Reading mutations in a helical binder for Teichuronopeptide

Our starting design is a 72-residue minibinder that lays two helices against a helical stretch of its target, Teichuronopeptide from Clostridia. Every structure and binding outcome here is a computational estimate, and none has been measured.

Target sequence, possibly a single domain: MRELTVYYCSKCGRYGFYQVSKNAICPVCKTPMTVFPMSYQNFMDMDYNMRDQLISDQIAGNVTPQTSVVQRLTEQSKTSNSRSAIAKLKARNEELEYENLDLHQKNAELEKTIDWMHDMIWDLTRKLHGNANE

Starting binder: SLLRFIYRSFRNFLRDMARVKKSAARSVAAAKKAGSSPRKISAIPIRSVAIQQRLIARMKNSLLRIEKRVDS

A model of the two together, with the target as the first chain:
Amino acid sequence: MRELTVYYCSKCGRYGFYQVSKNAICPVCKTPMTVFPMSYQNFMDMDYNMRDQLISDQIAGNVTPQTSVVQRLTEQSKTSNSRSAIAKLKARNEELEYENLDLHQKNAELEKTIDWMHDMIWDLTRKLHGNANE
Amino acid sequence: SLLRFIYRSFRNFLRDMARVKKSAARSVAAAKKAGSSPRKISAIPIRSVAIQQRLIARMKNSLLRIEKRVDS
Repeated sequence: MRELTVYYCSKCGRYGFYQVSKNAICPVCKTPMTVFPMSYQNFMDMDYNMRDQLISDQIAGNVTPQTSVVQRLTEQSKTSNSRSAIAKLKARNEELEYENLDLHQKNAELEKTIDWMHDMIWDLTRKLHGNANE
Repeated sequence: SLLRFIYRSFRNFLRDMARVKKSAARSVAAAKKAGSSPRKISAIPIRSVAIQQRLIARMKNSLLRIEKRVDS
């Protein structure tokens, strides 16, 4: 099986899997597809919702659509005019702060595991270098 | 060679992790600028952690299998 590369369309979000190709064209948009910088195997291990989220985030970063979405959300927030809306936003902000702390803790655990992998790779390097003909 | 495979695999893993982290960071920044966060925006960091956990588990299991072969 030849190695496949993930491609996506920056206009509609379709993705496909091709060997390196000069002619990866979105069949709907008729525009050139772009390489998505993730290995095929890791991408295929994701469920469809995660794949869609990764592609959407990649597209959002390429065309700054977060600015226009942020502007619409900000304008919707300004049209909220009651103490109830303010209380809901305050409660949501507190909830997000707790989620942010939890994510920071999880990220620290992930970083410790990556550090452990660095150490393991160095140990394997020493073992394999010491056994130069293996 | 096995060392070359290990280093290439780990480099690719780090690249994939960096991509996932950049995607999550852009989504969090967009939510902060809005001054409010819909539930869908707040869920993006949680999905990023799950993706990172899967990538880490795959790389960890690969290294553990290689370690067992080397130690045998």

The binder's first helix sets Ile6, Tyr7 and Phe10 around target Ile121. Its second runs from target Leu103 to Leu128, presenting Val49, Ile56, Leu63 and Val70 along the way. Both also touch an earlier target segment, between Pro37 and Gly61. From here on, residues numbered up to 72 are the binder's unless marked otherwise, and higher numbers are the target's. Each trial mutates the incumbent, the best design so far, and is judged against it.

Trial 1. What does R39E/V70L do to affinity for the target? Prediction: It raises it. Arg39 hardly reaches the similarly charged target Arg92, whereas Glu39 forms a salt bridge with it. At the other end of the second helix, Leu70 keeps only Leu128 of valine's partners. The charge pairing may explain the gain, but the mutations are not separated. Both carry forward.

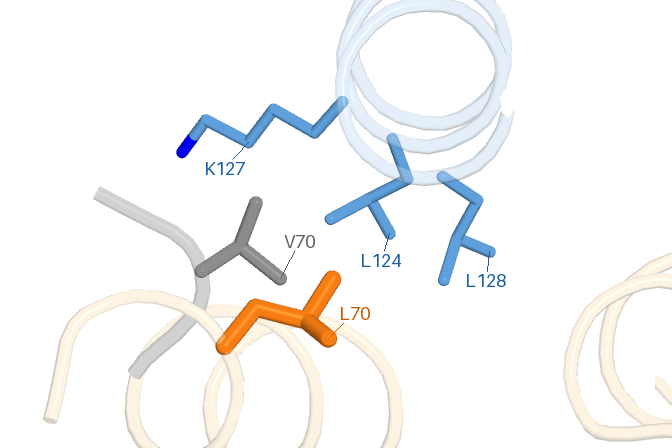
V70L beside target Leu124, Lys127 and Leu128, with the old side chain gray, the new one orange and target residues blue. Dashes in these pictures mark polar contacts in a single prediction; some don't hold up in repeat predictions, and the text doesn't count them.

Trial 2. True or false: with E67K/L70V, the binder falls behind the incumbent. Prediction: False; it binds about as well. Lys67 replaces a salt bridge to target Lys127 with a like charge and leaves Leu124, while Val70 regains both residues. The effects may cancel. The incumbent stays.

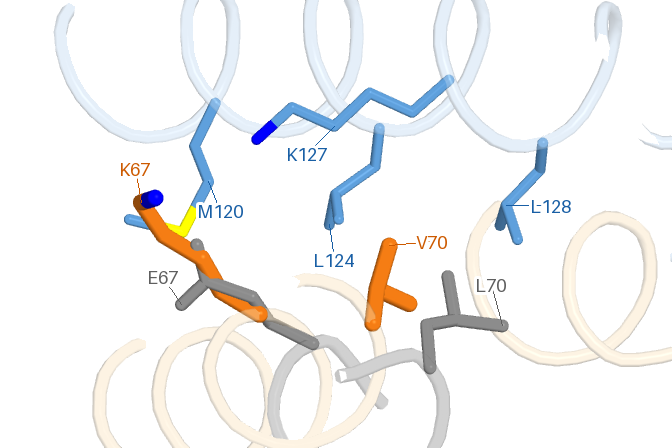
E67K/L70V beside target Met120, Leu124, Lys127 and Leu128.

Trial 3. If the binder carried F10Y/E39Q, would binding get stronger? Prediction: No, it would weaken. With its added hydroxyl, Tyr10 keeps target Ile121 but loses Met117 and His118, and neutral Gln39 gives up the Arg92 salt bridge. Either loss could be responsible, and neither mutation is kept.

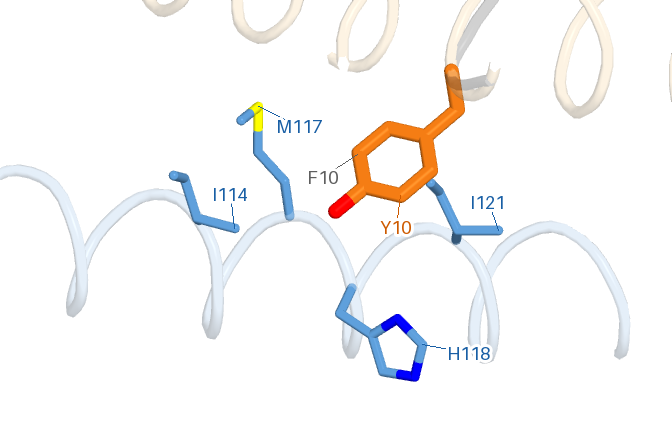
F10Y near target Met117, His118 and Ile121, with the old binder overlaid on the new pose.

Trial 4. Does V49E/M59L leave binding better or worse than the incumbent's? Prediction: Far worse. Val49 rests against target Leu103 and Lys106, and Met59 against Met117. The variant cannot be placed reliably, so we can only suspect that a charge fits poorly beside Leu103. We discard it.

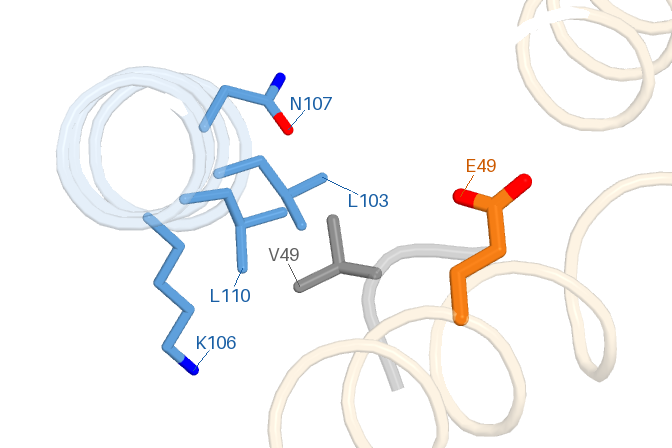
V49E, overlaid on the earlier pose, near target Leu103 and Lys106.

Trial 5. What happens to binding with F13I/V49K? Prediction: It probably deteriorates sharply. Again no dependable pose emerges, and the pair is dropped. Position 49 may dislike either charge, but removing the Phe13 ring from target Ile114 and Met117 could matter as much.

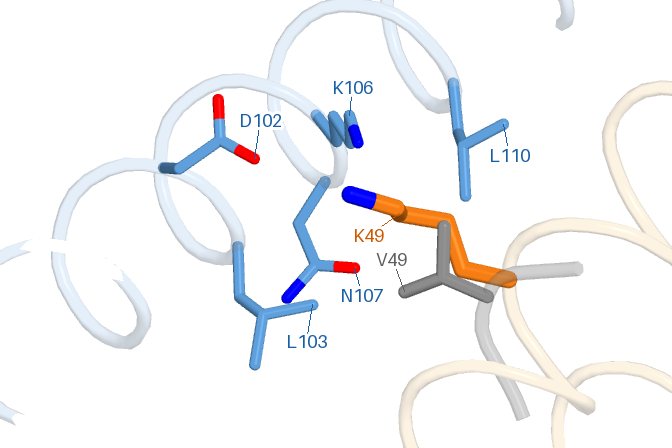
V49K, overlaid on the earlier pose, near target Leu103, Lys106 and Leu110.

Trial 6. What does I6N/L63V do to affinity? Prediction: It lowers it greatly. Ile6 and Leu63 reach target Ile121 from different helices. Making one polar and shortening the other plausibly weakens a shared hydrophobic patch, though the variant's placement is too uncertain to tell. The incumbent stands.

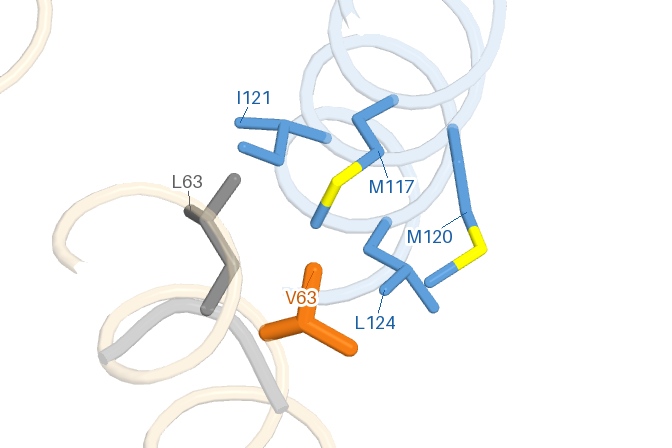
L63V beside target Met117, Met120, Ile121 and Leu124.

Trial 7. True or false: with Y7F/P45R, the binder no longer matches the incumbent. Prediction: False; it binds about equally well. Phe7 loses the hydrogen bond to target Thr125 but still meets Ile121, and Arg45 touches Leu103 as proline does. A new hydrogen bond from Ser42 to target Glu99 may compensate. A tie leaves the incumbent in place.

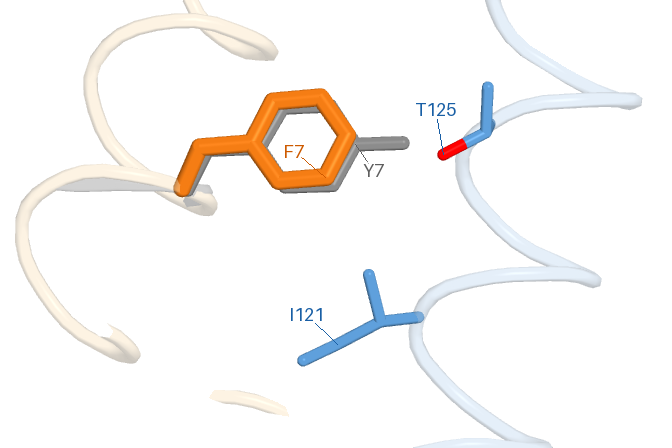
Y7F near target Ile121 and Thr125, with the old binder overlaid on the new pose.

Trial 8. Would F10M/E67I strengthen binding? Prediction: No, it would weaken it greatly. Flexible Met10 loses the ring's contact with target Met117, and uncharged Ile67 cannot pair with Lys127. Ile6, Ile56 and Leu63 also lose some packing, which new contacts with the earlier target segment apparently cannot repay. Neither mutation stays.

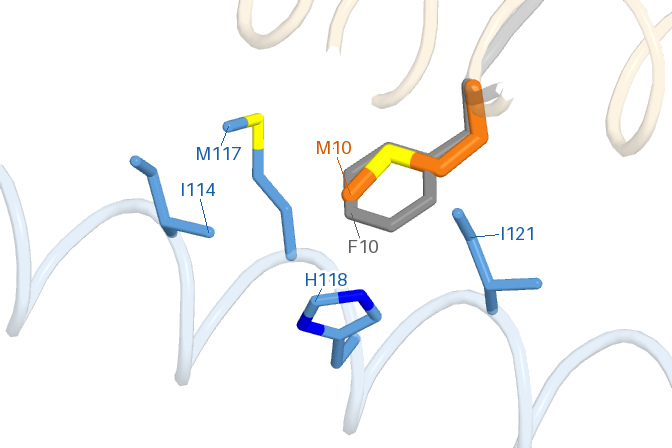
F10M near target Met117, His118 and Ile121, with the old binder overlaid on the new pose.

Trial 9. Is binding better or worse with K21Y/I56V? Prediction: Neither; it looks about equal. Tyr21 gives up lysine's salt bridge to target Glu111, while the smaller Val56 still reaches Leu110, Thr113 and Met117. That bridge seems dispensable here. The incumbent is unchanged.

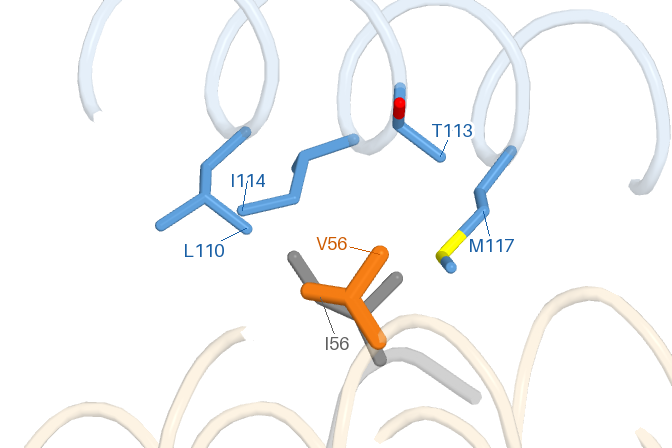
I56V beside target Leu110, Thr113 and Met117.

Trial 10. What happens when the binder carries I56A/E67R? Prediction: Binding probably improves. Ala56 only grazes isoleucine's former partners, and Arg67, still lying on target Met120 and Leu124, brings a like charge near Lys127. Those contacts do not explain the gain. However, Leu63 now reaches target Trp116 and Ile66 reaches Leu124, so the helix may settle more favorably. Both mutations carry forward.

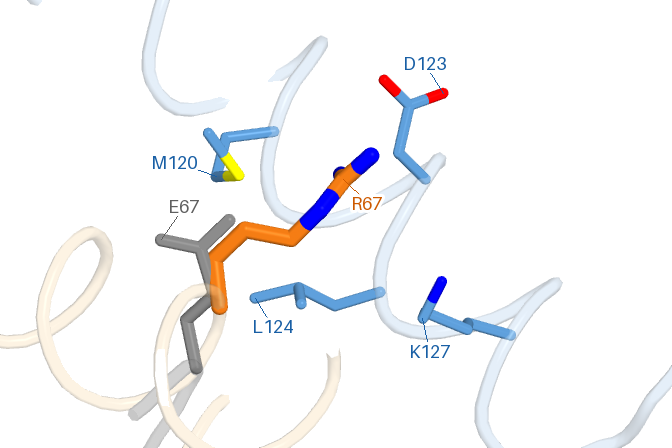
E67R beside target Met120, Asp123, Leu124 and Lys127.

Trial 11. What does L63F/R67M do to affinity? Prediction: It lowers it. Phe63 adds target Leu124 to leucine's contacts, and Met67 keeps its packing while removing the like charge. Both sound helpful, yet Leu2 loses target Leu128, perhaps because the bulky ring shifts the fit. We keep the incumbent.

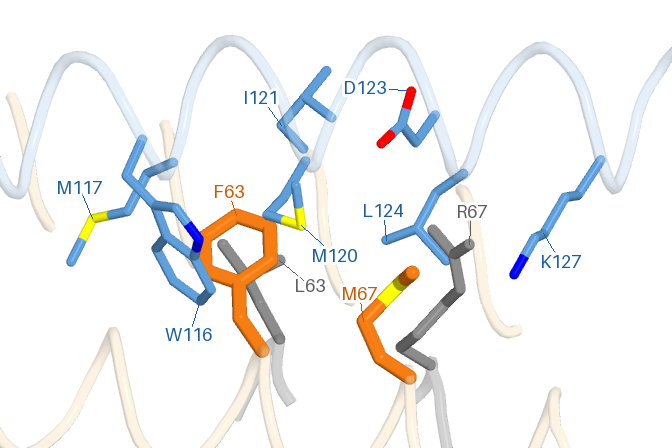
L63F/R67M beside target Trp116, Met120, Leu124 and Lys127.

Trial 12. True or false: Y7F/F10Y binds less well than the incumbent. Prediction: False; it is roughly level. The hydrogen bond to target Thr125 goes, and Tyr10 loses His118 but, unlike in trial 3, holds Met117. Tyrosine therefore seems tolerable in this setting, though neither mutation is adopted.

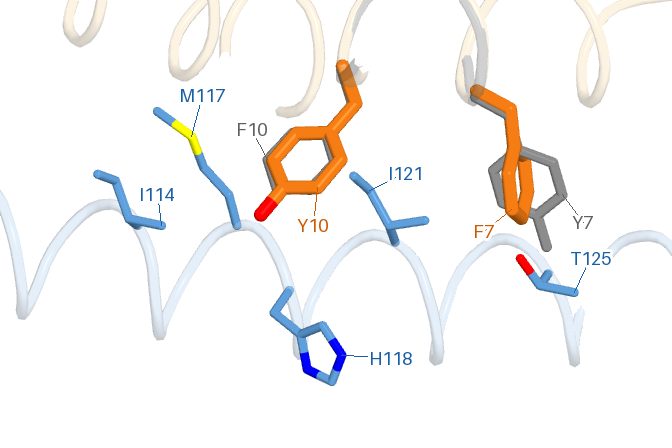
Y7F/F10Y near target Met117, Ile121 and Thr125, with the old binder overlaid on the new pose.

Trial 13. If the binder carried P38S/E39R, would binding get stronger? Prediction: Yes, it would. Pro38 has no steady partner, but Ser38 hydrogen bonds to target Arg92, including through backbone. Arg39 trades the Arg92 salt bridge for one with Glu95. This polar network probably outweighs the repulsion between the arginines, and both mutations carry forward.

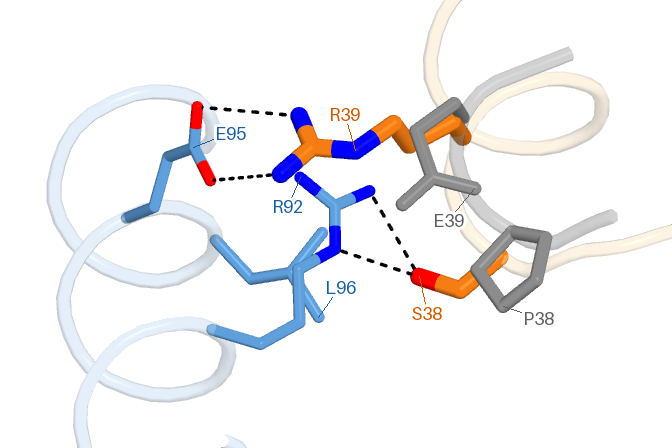
P38S/E39R beside target Arg92, Glu95 and Leu96.

Trial 14. Does Y7H/L70V leave binding better or worse? Prediction: Neither; it looks much the same. His7 only brushes tyrosine's partners, target Ile121 and Thr125, while Val70 exchanges Leu128 for Leu124 and Lys127. Both positions appear to allow some variation. The incumbent stays.

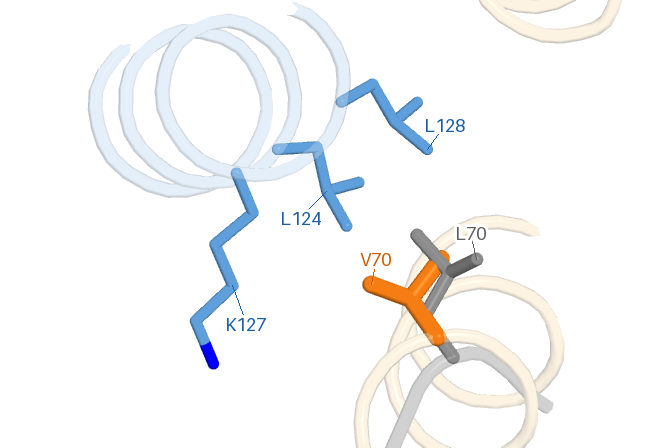
L70V beside target Leu124, Lys127 and Leu128.

Trial 15. What happens to binding with A56I/K60T? Prediction: It probably deteriorates a great deal. Ile56 restores packing from target Leu110 to Met117, and Thr60 still touches Trp116, but Ser38 and Arg39 lose their bonds to Arg92 and Glu95. Together, these mid-helix mutations may displace that distant end. Both are dropped.

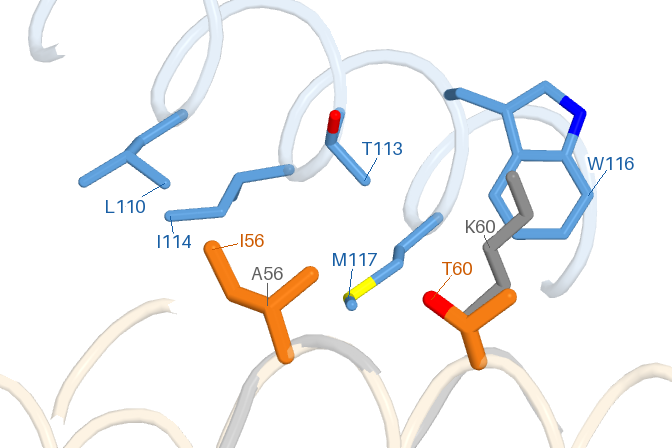
A56I/K60T near target Leu110, Trp116 and Met117, with the old binder overlaid on the new pose.

Trial 16. What does R39P/L70F do to affinity? Prediction: It lowers it. Pro39 forfeits the salt bridge to target Glu95, and Ser38's bonding to Arg92 is reduced. Phe70 spreads onto Leu124 and Lys127, while Asp71 loses its bridge to Lys127. The added packing seems a poor trade, and the incumbent remains.

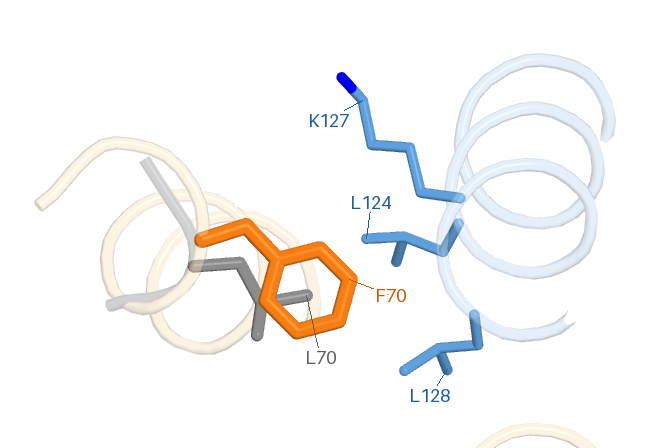
L70F near target Leu124, Lys127 and Leu128, with the old binder overlaid on the new pose.

Trial 17. True or false: with F10M/M59F, the binder no longer binds as well as the incumbent. Prediction: True, by a wide margin. Met10 again loses target Met117, while Phe59 keeps Met117 and adds Ile121. A ring at 59 apparently cannot replace one at 10, and may do harm itself. Neither is kept.

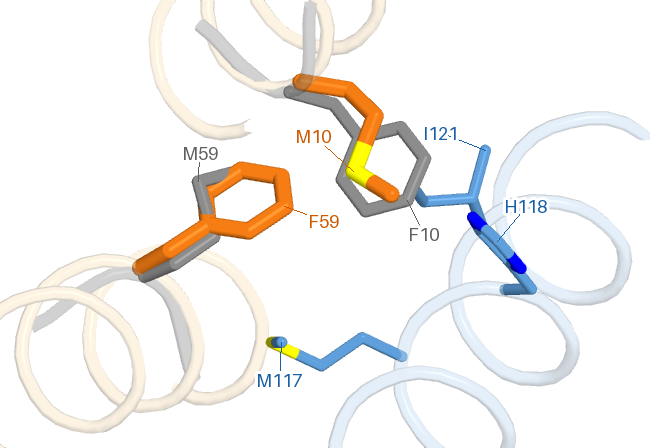
F10M/M59F near target Met117, His118 and Ile121, with the old binder overlaid on the new pose.

Trial 18. Would R67E/R69I strengthen binding? Prediction: No, it would weaken it severely. Arg67 lies on target Met120 and Leu124, Arg69 has no steady partner, and the variant yields no trustworthy pose. Since earlier incumbents accommodate Glu67, the contacts leave this unexplained. Both arginines stay.

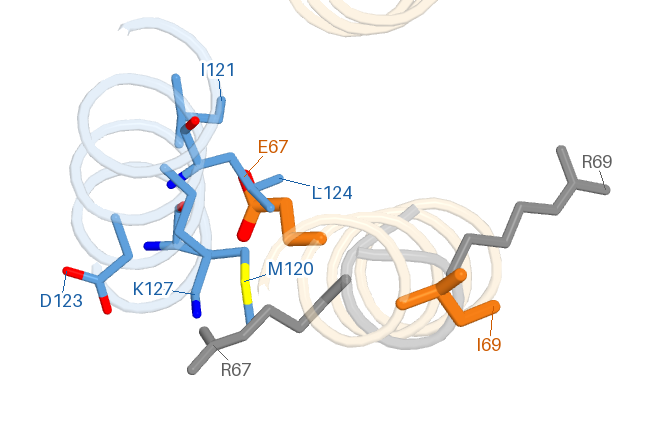
R67E/R69I, overlaid on the earlier pose, near target Met120, Leu124 and Lys127.

Trial 19. Is binding better or worse with L3R/F10M? Prediction: Worse. Leu3 nestles against target Thr125, Leu128 and His129, which charged Arg3 scarcely reaches. Met10 keeps the ring's partners this time, so lost packing at position 3 is a plausible cause, although methionine may contribute. The pair is rejected.

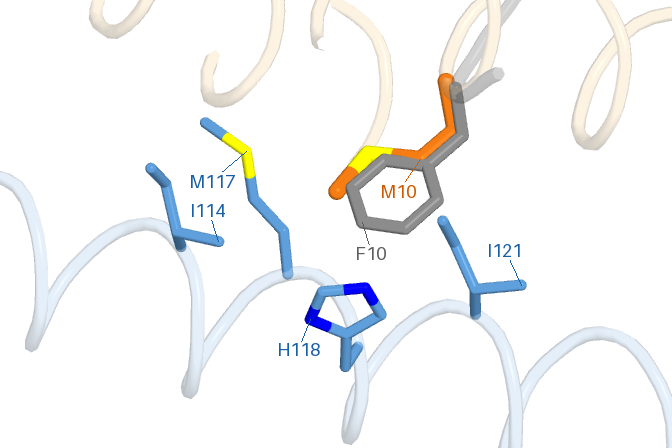
F10M beside target Met117, His118 and Ile121.

The best design overall is the incumbent from trial 13, predicted to bind far better than the start. It carries P38S/I56A/E67R/V70L, with position 39 back at its original arginine.

Final binder: SLLRFIYRSFRNFLRDMARVKKSAARSVAAAKKAGSSSRKISAIPIRSVAIQQRLAARMKNSLLRIRKRLDS

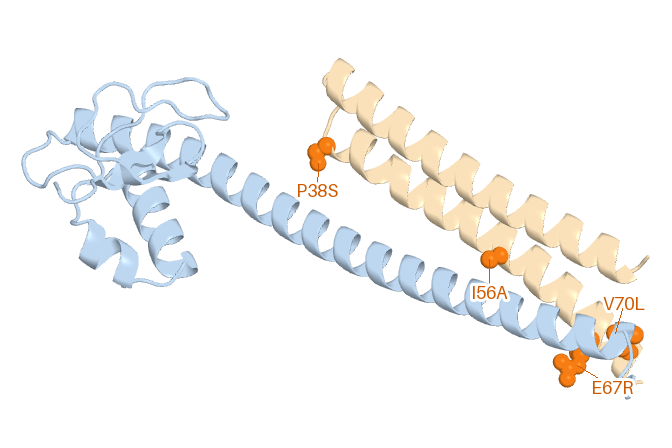
The final complex, with the target pale blue, the binder pale orange and side chains that differ from the start as orange spheres.

So what does this target want? The predictions favor a hydrophobic face along target Leu103 to Leu128. Leu3, Ile6, Phe10 and Phe13 supply it from the binder's first helix, and Val49, Met59 and Leu63 from the second. They also favor a polar anchor, with Ser38 bonding to target Arg92 and Arg39 to Glu95, and a small Ala56 combined with a long Arg67. Positions 7, 21 and 45 look more forgiving, and 70 accepts leucine or valine.

The predictions disfavor variants with charge at 3 or 49, a polar residue at 6, methionine at 10, proline at 39, or replacements for Met59 or Leu63. Because the mutations come in pairs, each warning is an inference. Extra local packing is no guarantee of better predicted binding, so judge a side chain by what happens along the whole interface.